Reshaping a minibinder against a mycobacterial HAD family hydrolase

The surface this binder covers is a patch of leucine, isoleucine, valine and phenylalanine side chains, drawn from strands and a neighboring helix and bordered by charged loops. It belongs to the target, a HAD family hydrolase from Mycobacteriaceae. Every structure here is modelled, and every effect on binding comes from computation rather than experiment.

The target sequence: MKTVTIAFDVDGTLRDNTITDAYVANERIRTLLITLAGMKNTRIMVWSGGGEGYARRAADAMGIVKYVDVYADKGYGGYDAEGRPIFHTDLLPDIAFDDIEECELGALNLIVDEKGFTPGYVPPGDRPSRT

The starting 73-residue binder, our first running best: MTPEERRARRVARFSVAIRTVYAGAEGEPVDDAEVEAFVEALVNNPDLRSDVPPGLSLDELQAYVLRGVRRLQ

Predicted complex (target, then binder):
Amino acid sequence: MKTVTIAFDVDGTLRDNTITDAYVANERIRTLLITLAGMKNTRIMVWSGGGEGYARRAADAMGIVKYVDVYADKGYGGYDAEGRPIFHTDLLPDIAFDDIEECELGALNLIVDEKGFTPGYVPPGDRPSRT
Amino acid sequence: MTPEERRARRVARFSVAIRTVYAGAEGEPVDDAEVEAFVEALVNNPDLRSDVPPGLSLDELQAYVLRGVRRLQ
Repeated sequence: MKTVTIAFDVDGTLRDNTITDAYVANERIRTLLITLAGMKNTRIMVWSGGGEGYARRAADAMGIVKYVDVYADKGYGGYDAEGRPIFHTDLLPDIAFDDIEECELGALNLIVDEKGFTPGYVPPGDRPSRT
Repeated sequence: MTPEERRARRVARFSVAIRTVYAGAEGEPVDDAEVEAFVEALVNNPDLRSDVPPGLSLDELQAYVLRGVRRLQ
């Protein structure tokens, strides 16, 4: 049985972005991550356009580090000519949970509903610089 | 796009991708229990409600997904 890699984006997915000055989890998505981490042949990845370090810090603040196997940078590279976000990652999951429908980085892409998130892709909510 | 059309597209994507992900490597059998556990985890998390077809019981959704997965084998 192959290992199924399941990725969770941070901003607007795992993180409740309505709280911008703290790492507050979307509680049901955090619970989903924990549940899936218990499945056989499953690898949990947390990733962000804001980078691997940001993804790790968010996971730490949300108490889920022990359930996460991989932290990754989505490789955000701006927008293409059609206005779609560009991601330069070679690390493509089998299943991706994301609030941004246009990202489509997984073989299966599950869209987290708007409750507690900001629509559209932007650099991460704790932006390390003025970007 | 209407909410109903968006949901239908998500269900179609869900079914195709589940079949692809859980069909495994070529010639490997699908573990029905893992597919069932994944579907149950989604149903129990209403923040993903737009990805779950309304009006189906857990058993019905699991059977729907497994029927699609088995067609790939």

What happens on changing the binder's valine 21 to arginine, in the first helix, where it rests against target Val4, Asp94 and Ile95? The swap is predicted to be severely damaging. No reliable pose emerges, probably because a long, charged side chain fits poorly in this mostly greasy spot.

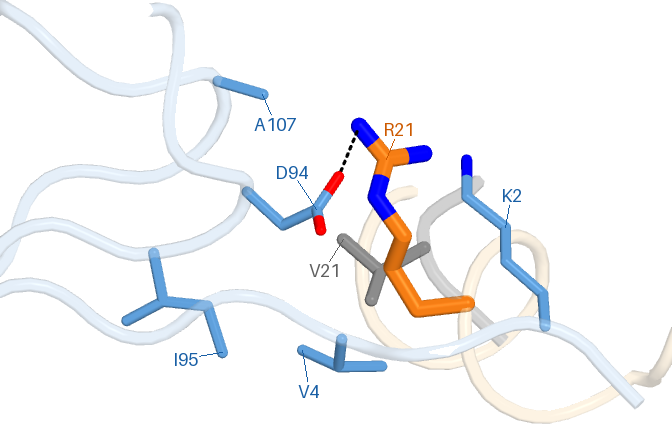
Valine 21 to arginine near target Val4, Asp94 and Ile95, with the old side chain gray, the new one orange and target residues blue. Dashes in these pictures mark polar contacts in a single prediction; a bond that most other predictions lack is treated as absent in the text.

What about tyrosine 22 to phenylalanine together with aspartate 51 to asparagine? Tyr22, in the first helix, touches target Met1 and Val4, while Asp51, in a loop, meets target Leu110 and hydrogen-bonds to the Ile111 backbone. The pair greatly outperforms the start in silico and becomes the running best. Phe22 lies against target Val4 and Met39, Asn51 keeps the old contacts, and binder Arg6 and Arg10 reach target Glu101. Shedding a hydroxyl and a charge may suit these nonpolar neighbors, though neither swap is tested alone.

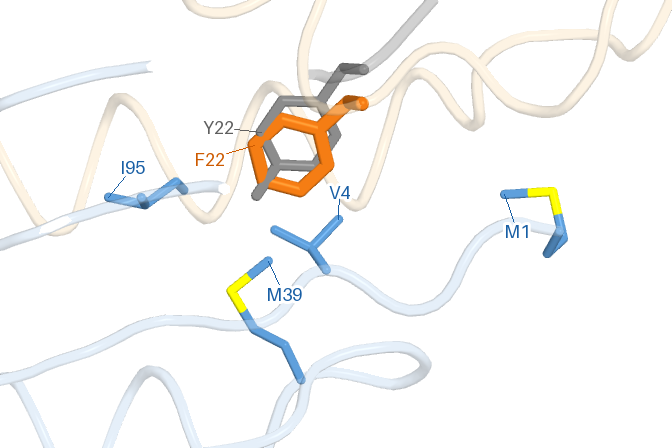
Tyrosine 22 to phenylalanine, with target Met1, Val4, Met39 and Ile95.

How does glutamate 28 to glutamine fare, in a loop that only grazes target Met1 and Lys2? It is predicted to be tolerated, and the running best stands. Gln28 hydrogen-bonds to the target's Lys2 backbone, but the binder's contacts with Glu101 disappear, perhaps offsetting the gain.

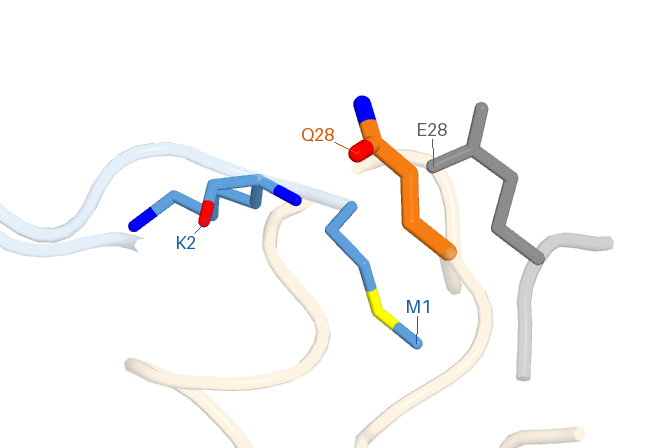
Glutamate 28 to glutamine beside target Met1 and Lys2.

What follows from threonine 20 to lysine plus leucine 42 to phenylalanine? Thr20 brushes target Lys2, and Leu42, in the second helix, sits on target Phe97 and Leu110. This variant badly underperforms in silico. The binder shifts, Lys20 finds no lasting partner, and Phe42 keeps only Leu110. The ring may fit poorly, or the lysines may repel.

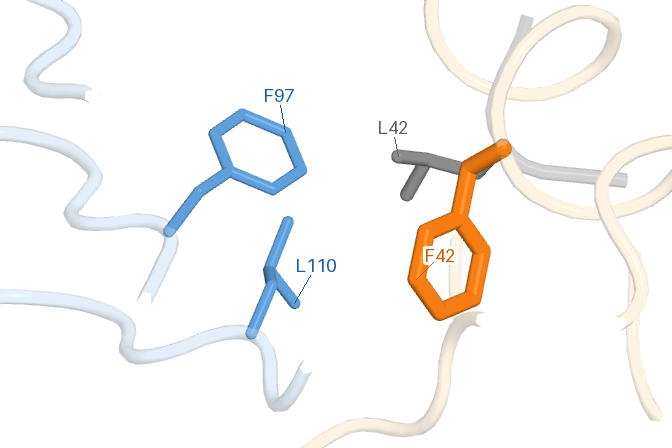
Leucine 42 to phenylalanine, with target Phe97 and Leu110.

And aspartate 47 to glutamate with asparagine 51 to aspartate? In its loop, Asp47 forms a salt bridge with target Arg28 and a backbone hydrogen bond with Asp113, while Asn51 holds target Leu110 and Ile111. The combination is predicted to be highly damaging. With no trustworthy pose, the contacts cannot say which swap is responsible.

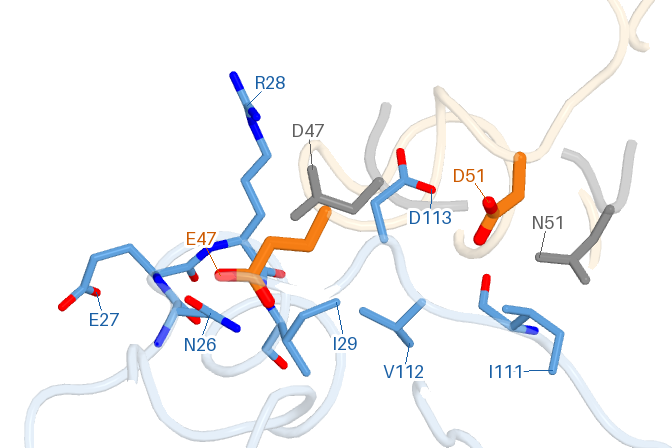
Aspartate 47 to glutamate and asparagine 51 to aspartate, laid onto the earlier pose near target Arg28, Ile111 and Asp113.

What comes of alanine 17 to phenylalanine and glutamate 34 to methionine? Ala17, in the first helix, just reaches target Leu108, while Glu34, in the second, touches target Met39 and Lys40 and hydrogen-bonds to the latter's backbone. The variant underperforms by a wide margin in silico. Phe17 meets target Ile95, Phe97, Leu108 and Leu110, but Met34 retains only Met39, and the pose moves, pulling binder Val21 off target Ile95. The new ring may displace existing packing.

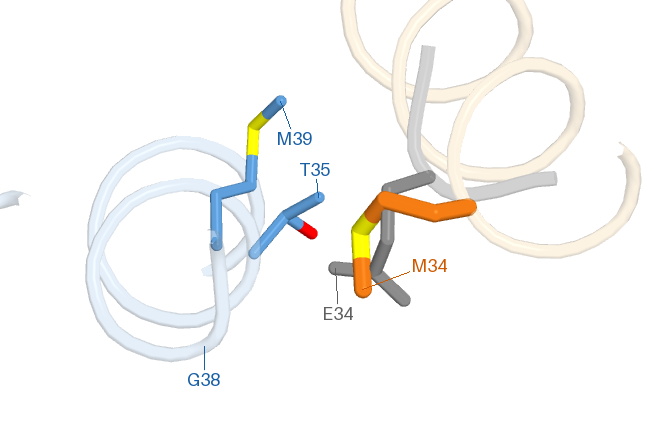
Glutamate 34 to methionine near target Thr35, Gly38 and Met39, with the old binder laid onto the new pose.

How about glutamate 34 to glutamine alone, at that same contact with target Met39 and Lys40? This is predicted to be damaging. The backbone hydrogen bond survives, but packing against Lys40 goes, so glutamate's attraction to that lysine may have helped.

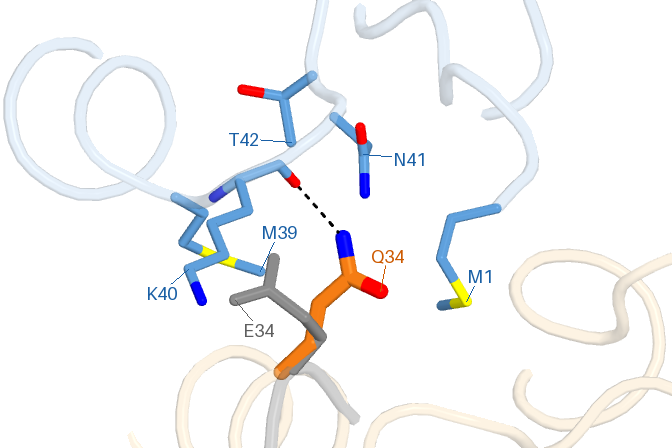
Glutamate 34 to glutamine, with target Met39, Lys40 and Asn41.

What do valine 21 to alanine and aspartate 47 to serine do together? Val21 touches target Lys2, Val4, Asp94, Ile95 and Leu108, and Asp47 pairs with target Arg28. The swaps are predicted to be tolerated, though not adopted. Ala21 keeps Asp94, Ile95 and Leu108, while Ser47 preserves the backbone bond to target Asp113 and trades the salt bridge for a hydrogen bond to Glu114. That salt bridge looks replaceable.

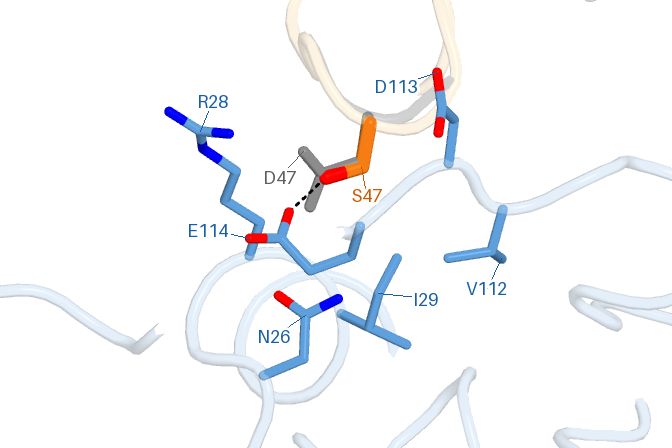
Aspartate 47 to serine, with target Arg28, Asp113 and Glu114.

What of phenylalanine 38 to leucine, where the second helix meets target Leu36, Met39, Ile95, Phe97, Leu108 and Leu110? In silico it is level with the running best, which stays. Leu38 reaches only Leu36 and Met39, but the binder resettles, bringing its Ala17 onto target Leu108 and its Leu42 onto target Leu32, which plausibly compensates.

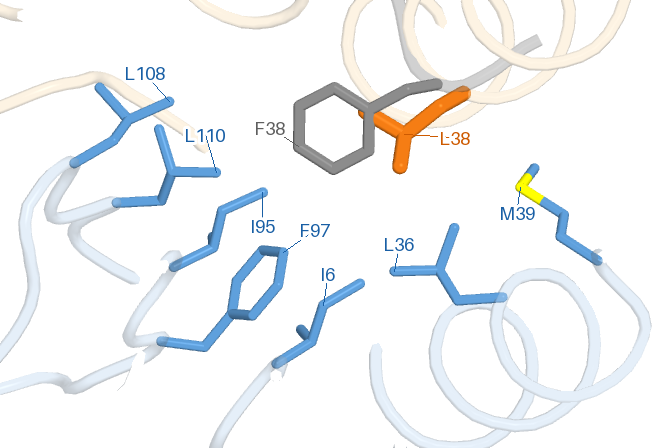
Phenylalanine 38 to leucine among target Leu36, Met39, Ile95, Phe97, Leu108 and Leu110.

What is the effect of leucine 42 to glutamate, over target Phe97 and Leu110? The prediction is heavily damaging. Glu42 makes no stable contact and the pose changes, likely because these hydrocarbon side chains offer a carboxylate nothing to replace water.

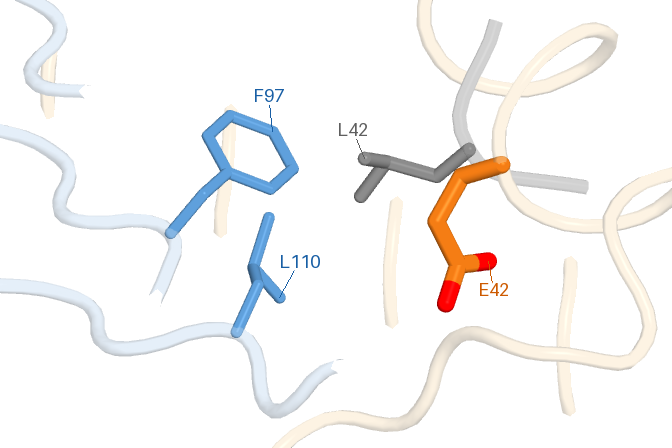
Leucine 42 to glutamate, with target Phe97 and Leu110.

What if aspartate 47 to serine accompanies asparagine 51 to aspartate, altering the partners of target Arg28 and of Leu110 and Ile111? This pair strongly underperforms in silico. Ser47 again bonds to target Glu114, and Asp51 keeps the asparagine's contacts. Since Ser47 was tolerated alongside Ala21, suspicion falls on Asp51, whose charge may be unwelcome here.

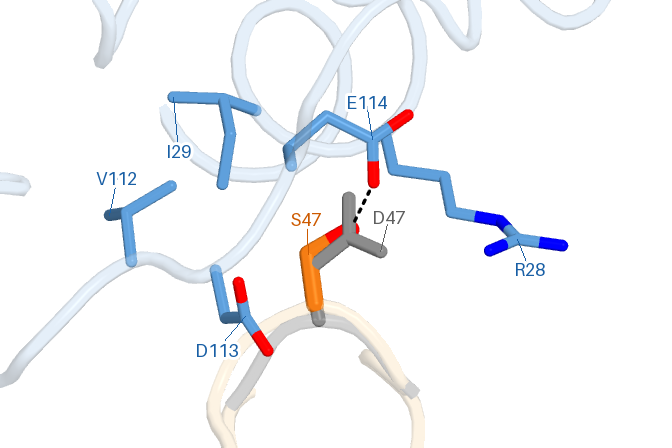
Aspartate 47 to serine near target Arg28, Val112, Asp113 and Glu114.

Does alanine 23 to glycine matter, at a first-helix position with no lasting target contact? It is predicted to be damaging. Gly23 has no partner either, so contacts do not explain it, although glycine often destabilizes helices.

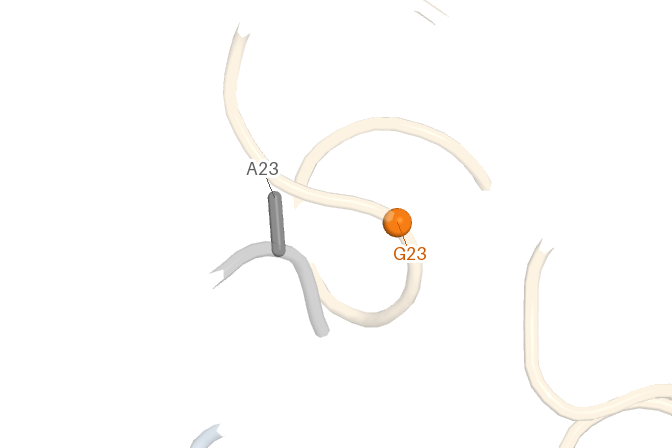
Alanine 23 to glycine, with no target residue near enough to draw.

How do glutamate 28 to aspartate and asparagine 51 to aspartate fare? Glu28 skims target Met1 and Lys2, and Asn51 lies on target Leu110 and Ile111. The variant underperforms sharply in silico. Asp28 still skims Lys2, but Asp51 loses its hold on the target. Position 51 is again the likelier cause, though not isolated.

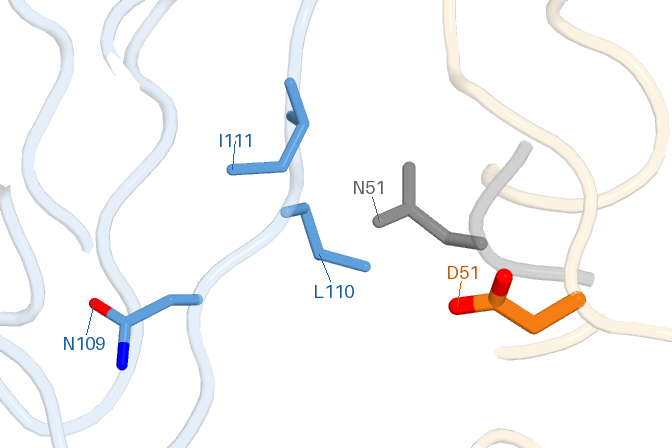
Asparagine 51 to aspartate, with target Asn109, Leu110 and Ile111.

What about alanine 17 to phenylalanine, at the fringe of target Leu108, with glutamate 34 to serine, beside target Met39 and Lys40? Together they are predicted to be damaging. In a shifted pose, Phe17 reaches target Leu36, Ile95, Phe97 and Leu110, and binder arginines gain salt bridges, but Ser34 has no steady partner and binder Val21 loses contacts. The gains apparently fail to cover the losses.

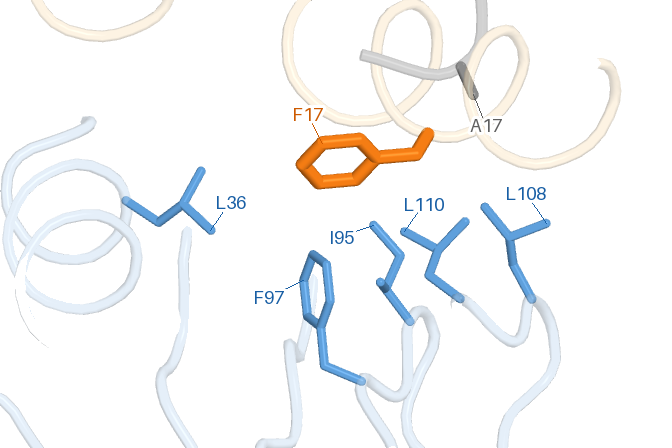
Alanine 17 to phenylalanine near target Leu36, Ile95, Phe97 and Leu110, with the old binder laid onto the new pose.

What does phenylalanine 22 to valine do to the site against target Val4 and Met39? The swap is predicted to be very damaging. Val22 loses both contacts and the binder moves, suggesting that valine is too short to span the gap.

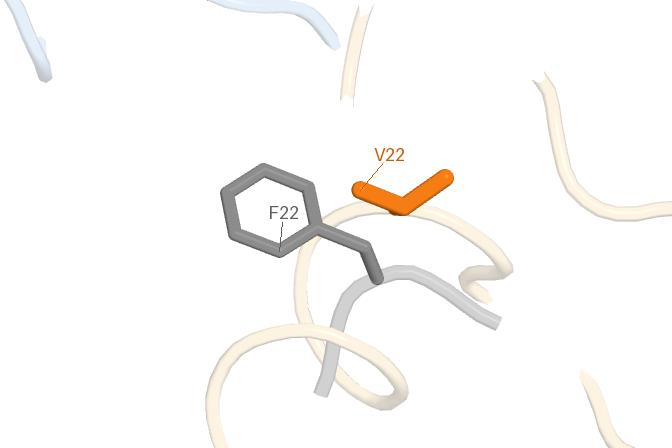
Phenylalanine 22 to valine, with the old binder laid onto the new pose and no target residue near enough to draw.

And glutamate 26 to leucine, late in the first helix, where the glutamate has no regular target partner? This is predicted to be advantageous, and it becomes the running best. The pose adjusts, and Leu26 nestles against target Lys2, Thr3, Val4 and Asn41, while binder Ala25 gains target Val4 and binder Phe38 gains target Ile6. Leucine seems to extend the nonpolar interface, even as the Arg6 and Arg10 contacts with target Glu101 lapse.

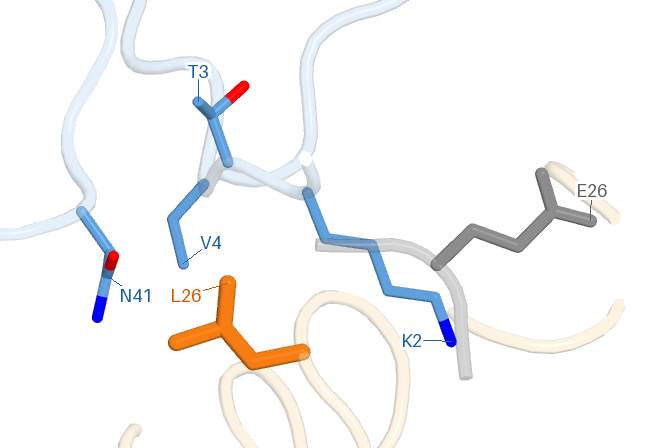
Glutamate 26 to leucine near target Lys2, Thr3, Val4 and Asn41, with the old binder laid onto the new pose.

What happens with leucine 26 to glutamate plus glutamate 34 to leucine? Leu26 has the contacts just described, and Glu34 now hydrogen-bonds to target Asn41 and the Lys40 backbone. The exchange is predicted to be tolerated, leaving the running best in place. Glu26 lets go, but Leu34 covers target Met1 and Met39, and binder Phe22 gains target Met1 and Lys2. One nonpolar contact appears to substitute for another, so Glu34 is not indispensable.

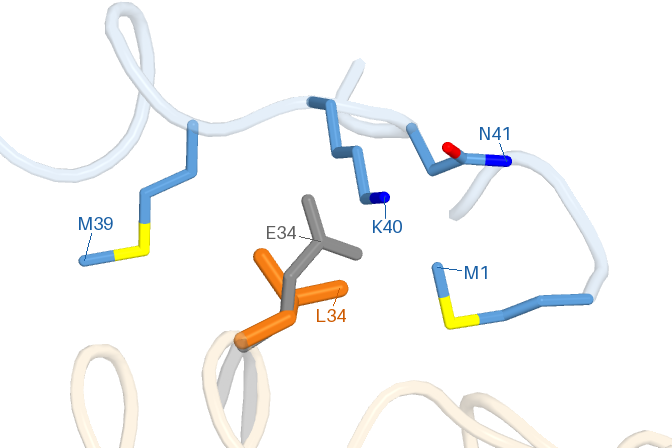
Glutamate 34 to leucine, with target Met1, Met39, Lys40 and Asn41.

How does proline 46 to tryptophan fare, in the loop resting on target Arg28? It underperforms in silico. Trp46 keeps Arg28 and adds target Tyr121, Pro123 and Arg127, so the contacts do not account for the drop. Losing proline's rigidity might.

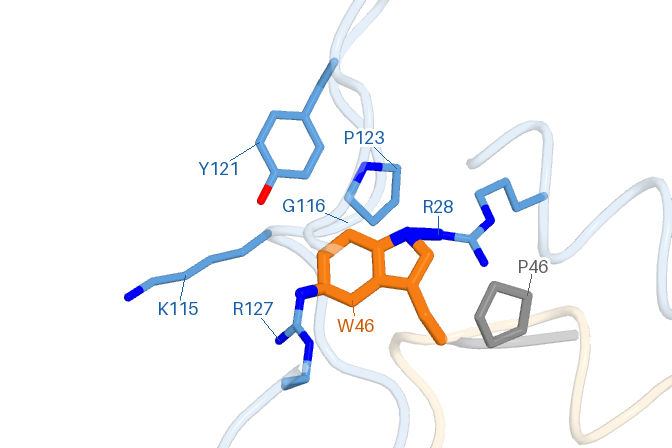
Proline 46 to tryptophan, with target Arg28, Tyr121, Pro123 and Arg127.

The best design overall carries tyrosine 22 to phenylalanine, glutamate 26 to leucine and aspartate 51 to asparagine. It far outperforms the start in silico, with a confidently modelled interface.

Its sequence: MTPEERRARRVARFSVAIRTVFAGALGEPVDDAEVEAFVEALVNNPDLRSNVPPGLSLDELQAYVLRGVRRLQ

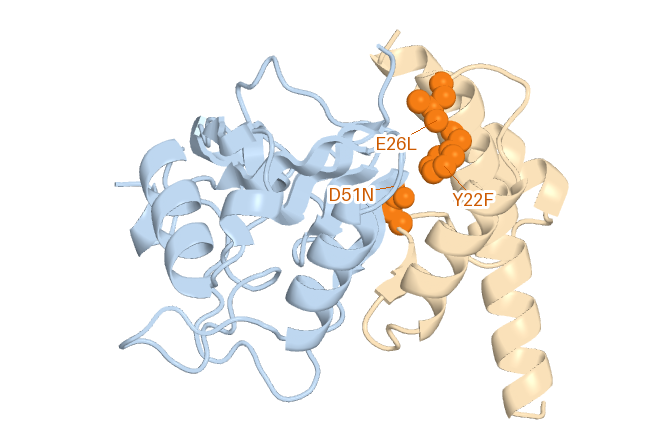
The final complex, with the target pale blue, the binder pale orange and the side chains that differ from the start as orange spheres.

For this target, the predictions favor nonpolar side chains across the central patch: a small one at binder position 21 for target Ile95 and Leu108, phenylalanine at 22 for Val4, phenylalanine or leucine at 38 for Leu36 and Met39, and leucine at 42 for Phe97 and Leu110. A leucine near the target's N-terminus helps, at binder position 26 or apparently at 34. Otherwise, glutamate is the preferred residue tried at 34.

Along the target's Asn109 to Asp113 stretch, the modelled binder relies on backbone hydrogen bonds from positions 47, 49 and 51. Neutral asparagine looks preferable at 51, although it is only ever changed alongside another swap. The predictions argue against charge at 21 or 42, valine at 22, glycine at 23 and tryptophan at 46, and more tentatively against phenylalanine at 17. A bulky side chain that touches more of the target does not necessarily improve predicted binding.